# Antibody Fv swaps against an OmpR family regulator

The target is a DNA-binding response regulator of the OmpR family, from Actinomycetes.

Target sequence (residues unprefixed): MRALLRRHDDGPPTLDLGERWLDVAGRRVVGGAEGPVELSGRECQLLHLFASHPRHVLTRDELRRRVFEDADSPGAVDTYVYYLRRKLGRGVVRTVRGLGYQMGSA

Starting Fv (heavy chain H: and light chain L:, each numbered sequentially): VH: QVQLVQSGAEVKKPGSSVKVSCKSSGGSIRSYWISWVRQAPGQGLDWMGGIIAKFRDTAYAQKFQGRVTISADIFSNTAYMELNSLTSEDTAVYFCARALDPVENDILAVWGQGTTVTVSS VL: QSALTQPPAVSGTPGQRVTISCSGSDSNSGSYEVNWYQQFPGTAPKLLIYSNNYRPSVVPDRFSGSKSGTSASLAISGLQSEDEAEYYCAASDNNSFVIVFGGGTQLTVL

This is the structural model for those sequences.
């Protein structure tokens, strides 16, 4: 089920998270009962990547290469997954032990 | 090898508070969730709450919300659980446990020996 | 609030295979993975199985776990008298950092 994504009237791009939507340009998750949830740049990039590949298990190395820079602290992937979970619910990202992380329910 | 050593048994009166300590050796607690789990006599395991000191963040079971305070001191490598307004129903063994992986809270891999708290007049 | 239901007791004889079930009342919305703990009288629980089916190296391979939908199972093959203990399943709520334990299952070896 697609809440909406692209409209002929050129509205901002959004990604369907299930019950909520990611407004990538606005760096926020909208449509929840508590109103918009603001994300940092890294949080938004990370969630965007998960939402763009919802059935793919993304390894920590792949997430690090695509979202983080060498200057970021060790363990930055786990830290930002924690930040997303705190802001959006623990289930927003699923841990696949031994492999990495995957888009969950949002 | 990480070990958790808890403070000794306590006997408390109704209405008072108890603060149990949980000291880690062999590894820092900073990046790991430390949970507190209690077990009343003849009963099952009851998760009370936990803390991850790196983010100064806690989580509590609804049953204990407002009565329990969980804290940590990274310099002494010690977590604490304080339970207020004690009743006889709080008589139990209180365990601390450290999560298996950093930042993840769900898998309780290392357990303290338990602290018996007895609440009686 | 989510709950995990276990049978209060199971029994078996040495050499048999026994299973202990763990069912979520709040189905797939609250939990992805189940962990299992073993507890002997007067001692702290011990991690037995984690993430549904992973076994720490110190745990004998006759212990195994599985999960299908909302139902998880701990299996013990080649049952031995030292397996007599209390067994707990546990899971984290997907919407919070709250951990929920099942009520526990006493395994008796006859």

All structures and outcomes here are computed predictions, untested by experiment.

## 1. L:Y32M

Predicted binding after L:Y32M remains comparable. Neither the tyrosine nor the methionine at this CDR-L1 position makes steady contact with the target, which probably explains why the ring is dispensable. The starting design stays the running best.

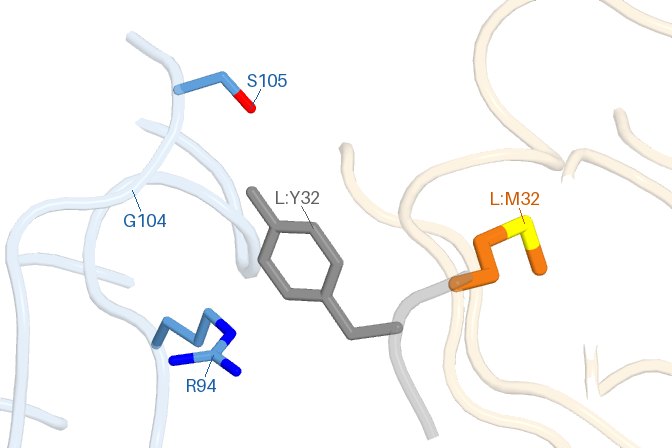
L:Y32M with target R94, G104 and S105, showing the old side chain in gray, the new one in orange and target residues in blue. Here and below, any dashes link polar atoms that lie close in one sampled model; only those that persist from model to model count as bonds in the text.

## 2. H:V103I and H:L108F

Following H:V103I and H:L108F, both in CDR-H3, modelled binding is enhanced. H:V103 rests against target D78 and Y82; isoleucine, one carbon larger, keeps both and reaches V81, suggesting a fuller hydrophobic fit. Position H:108 has no steady target contact before or after. At target R90, L:S92 trades packing for a hydrogen bond and L:N94 loses a backbone hydrogen bond. This mutant does not separate the swaps, and both enter the running best.

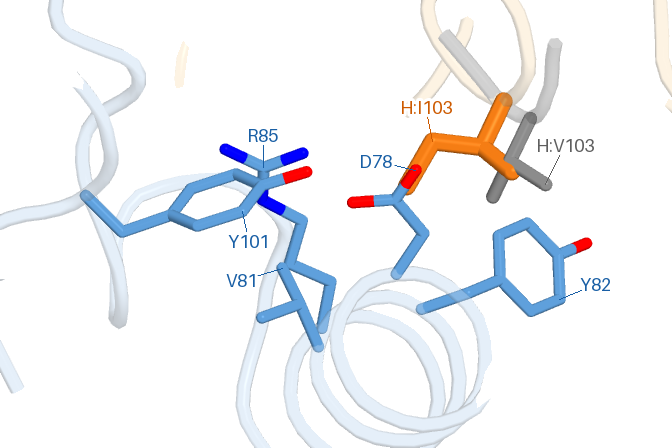
H:V103I with target D78, V81, Y82, R85 and Y101.

## 3. H:D57L

The computed verdict on H:D57L is strongly destabilizing for binding. This CDR-H2 aspartate hydrogen-bonds to target Y82 and forms a salt bridge with R86. Leucine is similar in shape but can do neither, a likely reason that the mutant cannot be placed reliably on the target. The aspartate stays.

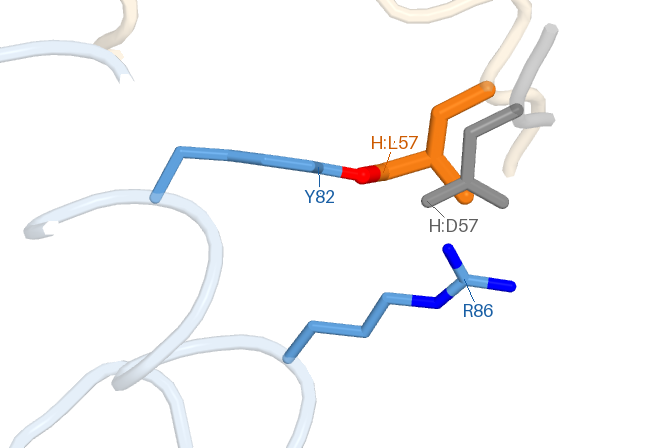
H:D57L with target Y82 and R86.

## 4. H:I103P and H:E104Y

Predicted binding after H:I103P and H:E104Y deteriorates sharply. In the running best, H:I103 lies against target D78, V81 and Y82, while H:E104 pairs with R85 and hydrogen-bonds to T95. The mutant has no dependable bound structure. Proline may distort CDR-H3, and tyrosine removes the charge facing R85, so either could be responsible. Neither is kept.

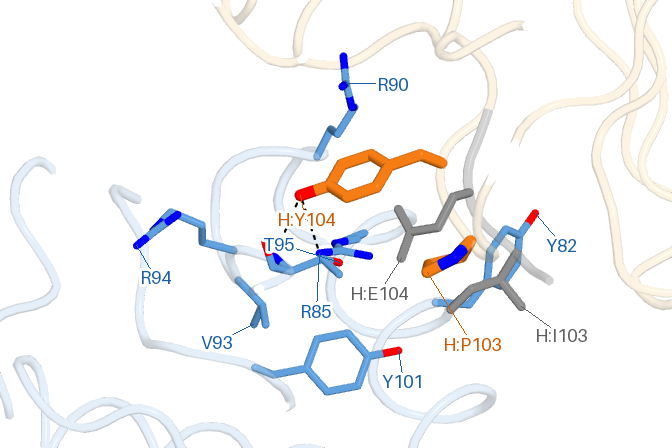
H:I103P and H:E104Y with target residues including Y82, R85 and T95.

## 5. H:D101S and L:N95Q

Following H:D101S and L:N95Q, expected binding is reduced. H:D101 in CDR-H3 forms a salt bridge with target R97, which the neutral serine only grazes. Position L:95 in CDR-L3 skims the target around G89 and R90 with either amide.

R97 gains bonds to H:E104 and L:S51, but H:I52 comes away from Y82 and L:F97 from R90. Losing the aspartate's charge is a plausible cause, though it is not tested alone. Both swaps are dropped.

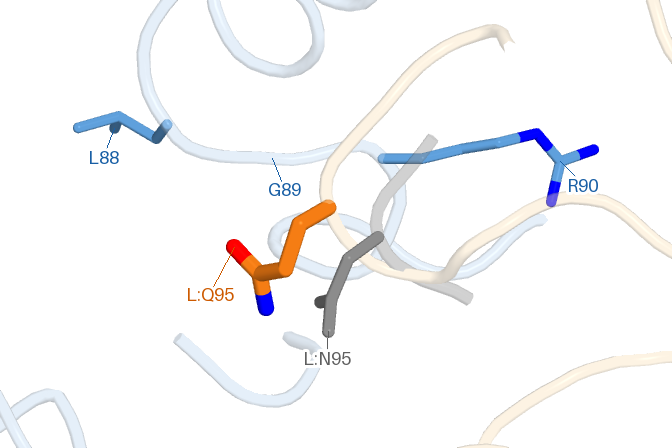
L:N95Q with target L88, G89 and R90.

## 6. H:I107V and L:F97Y

Together, H:I107V and L:F97Y are predicted to be strongly stabilizing for binding. Position H:107 in CDR-H3 only brushes target R97 either way. In CDR-L3, L:F97 lies against Y82, R86 and R90, whereas the more polar tyrosine keeps only R90.

In CDR-H2, H:F55 gains a backbone hydrogen bond to R86 and H:D57 settles against Y82, while in CDR-H3 H:D106 loses its salt bridge with R90. The Fv may sit better against the target helix, but the contacts do not readily explain so large a gain. Both swaps join the running best.

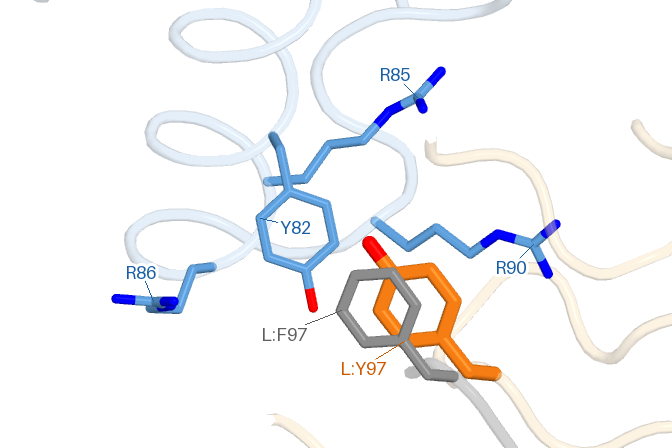
L:F97Y with target Y82, R85, R86 and R90.

## 7. L:S92Y

Modelled binding after L:S92Y deteriorates greatly. The small CDR-L3 serine hydrogen-bonds to target R90, and with tyrosine no convincing complex emerges. Tyrosine also has a hydroxyl, but carries it on a ring that probably does not fit here. The serine stays.

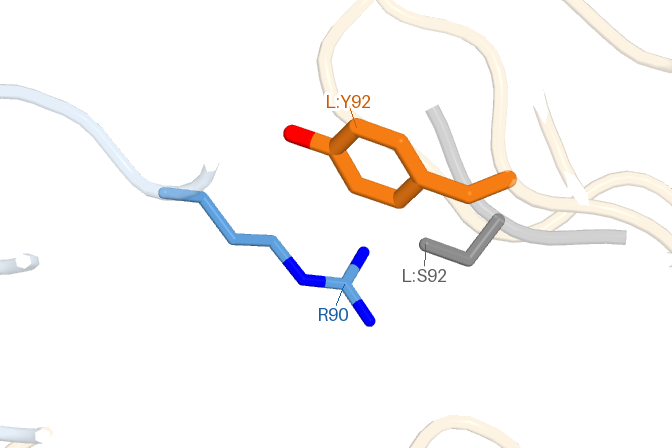
L:S92Y laid onto the earlier design's pose, with target R90.

## 8. H:I103W and L:S96W

Following H:I103W and L:S96W, predicted binding is severely reduced. The swaps replace the isoleucine that sits against the target helix and a CDR-L3 serine that makes a backbone hydrogen bond to R90. The mutant's placement is uncertain, and either bulky indole could crowd the interface. The running best is unchanged.

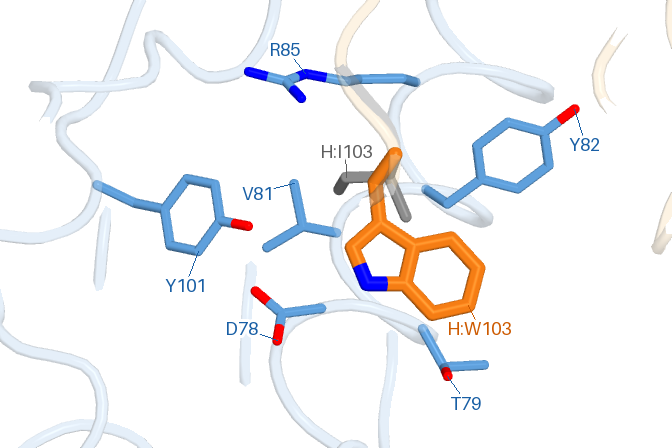
H:I103W with target D78, T79, V81, Y82, R85 and Y101.

## 9. H:D101F and H:N105D

The CDR-H3 pair H:D101F and H:N105D is computed to be highly destabilizing for binding. Phenylalanine lies against target R97 in place of a salt bridge, while H:D105 turns a hydrogen bond with R90 into a salt bridge.

Although H:E104 picks up R97, contacts along the helix disappear: H:F55 loses its backbone bond to R86, H:D57 its packing on Y82, and H:I103 its contact with D78. The new charge pairs apparently cannot make up for the losses. Neither swap is carried forward.

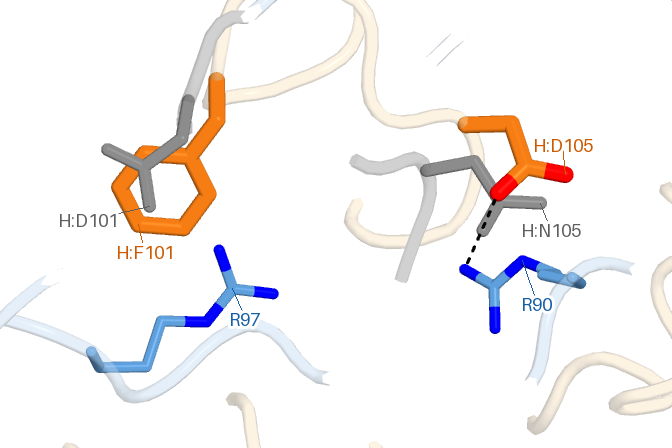
H:D101F and H:N105D with target R90 and R97.

## 10. L:Y50F and L:Y54H

Expected binding after L:Y50F and L:Y54H remains comparable. The framework ring at L:50 leans on target R97 with or without its hydroxyl, suggesting that the ring supplies the contact. Position L:54 in CDR-L2 has no lasting target contact in either form. The running best keeps both tyrosines.

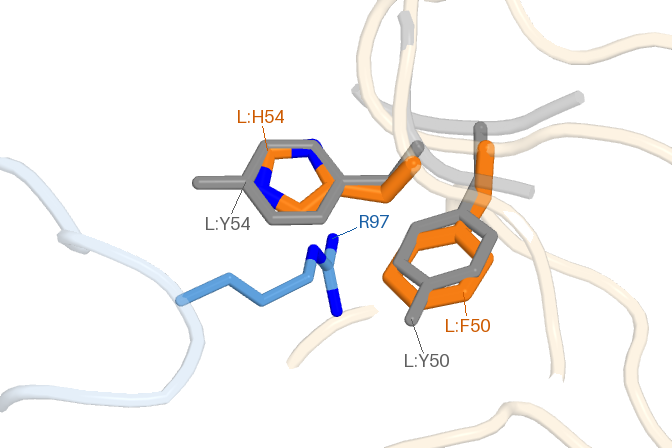
L:Y50F and L:Y54H with target R97.

## 11. H:I103V and H:V107I

Following H:I103V and H:V107I, which restore the starting residues, modelled binding is greatly reduced. H:V103 no longer reaches target V81, while H:I107 now presses against R97. H:D106 regains its salt bridge with R90, but backbone hydrogen bonds are lost from H:F55 to R86 and from L:D93 and L:S96 to R90. This mutant alone cannot show which swap matters, and both are discarded.

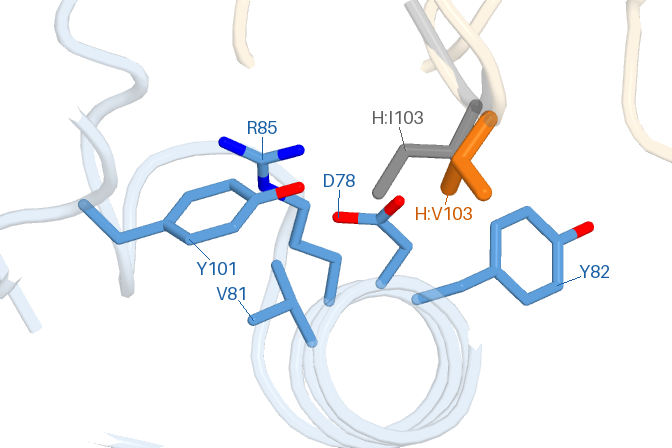
H:I103V with target D78, V81, Y82, R85 and Y101.

## 12. H:I103V

On its own, H:I103V is predicted to be strongly destabilizing for binding. Valine holds on to target D78 and Y82 but loses V81, with no contact changes elsewhere. Isoleucine's extra carbon therefore appears to matter a great deal, probably by filling space against V81. H:I103 stays.

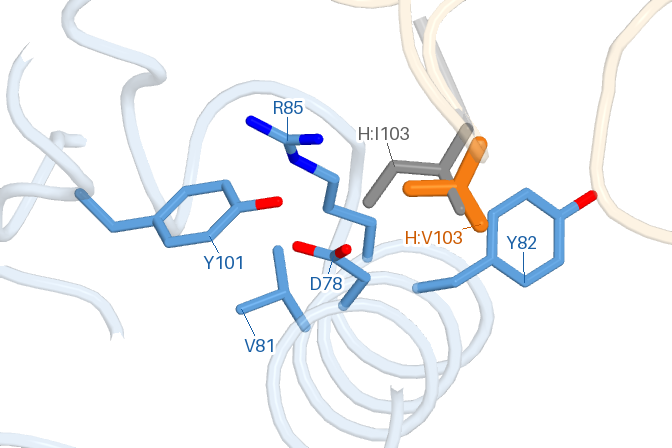
The single swap H:I103V with target D78, V81, Y82, R85 and Y101.

## 13. H:W33F and L:I99L

Computed binding after H:W33F and L:I99L deteriorates sharply. H:W33 in CDR-H1 only grazes target Y82, and L:I99 in CDR-L3 has no steady target contact, yet the mutant finds no reliable binding position. Direct contacts do not explain this; either residue may support the shape of the binding loops. Neither swap is kept.

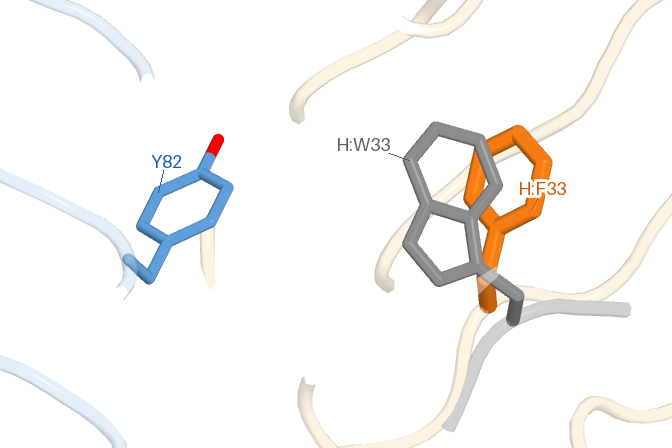
H:W33F with target Y82.

## 14. L:S92F

Following L:S92F, predicted binding is greatly reduced. Phenylalanine lacks the serine hydroxyl for bonding to target R90, and no trustworthy complex forms. Since tyrosine also fares badly despite its hydroxyl, ring bulk is the likely shared problem. L:S92 remains.

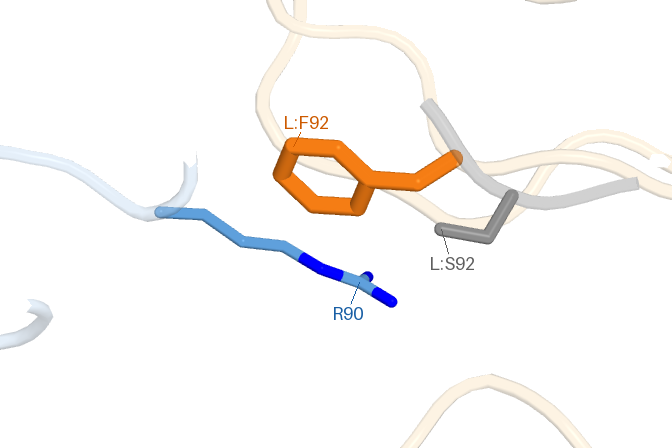
L:S92F with target R90.

## 15. H:N105P

The modelled verdict on H:N105P is stabilizing for binding. The asparagine hydrogen-bonds to target R90, whereas proline rests against it, and neighbouring H:E104 gains packing on R97. Proline may steady CDR-H3 in a suitable shape while offering a nonpolar surface to the arginine's long side chain. The swap enters the running best.

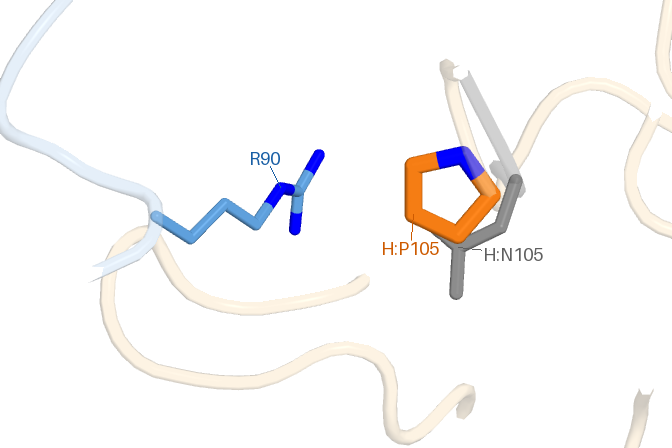
H:N105P with target R90.

## What the target wants from a binder

The overall best design carries H:V103I, H:N105P, H:I107V, H:L108F and L:F97Y, and is predicted to bind far better than the start.

Final Fv: VH: QVQLVQSGAEVKKPGSSVKVSCKSSGGSIRSYWISWVRQAPGQGLDWMGGIIAKFRDTAYAQKFQGRVTISADIFSNTAYMELNSLTSEDTAVYFCARALDPIEPDVFAVWGQGTTVTVSS VL: QSALTQPPAVSGTPGQRVTISCSGSDSNSGSYEVNWYQQFPGTAPKLLIYSNNYRPSVVPDRFSGSKSGTSASLAISGLQSEDEAEYYCAASDNNSYVIVFGGGTQLTVL

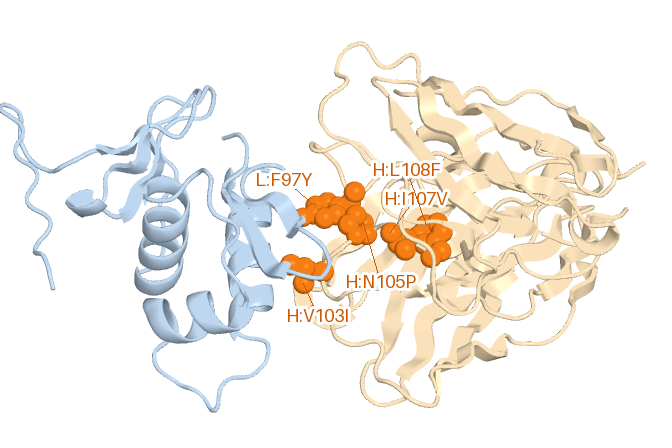
The final complex, with the target in pale blue, the binder in pale orange and side chains that differ from the start as orange spheres.

Along the target helix, the predictions favor closely fitted nonpolar groups beside acids. Isoleucine at H:103 covers D78, V81, Y82 and the nearby strand residue Y101, and aromatic H:F55 spans T79, Y82, Y83 and R86. Acids at H:57, H:101 and H:104 pair with target R86, R97 and R85 respectively.

Around target R90, the favored arrangement is a small serine at L:92, proline at H:105 and backbone hydrogen bonds from CDR-L3. Tyrosine at L:97 and valine at H:107 are supported only as a pair. Against target R97, either tyrosine or phenylalanine serves at L:50.

The predictions argue against shortening H:I103, replacing H:D57 with leucine or putting an aromatic ring at L:92. With less certainty, because these swaps come in pairs, they also disfavor removing the acid at H:101 or H:104, placing proline or tryptophan at H:103, and disturbing H:W33, L:S96 or L:I99.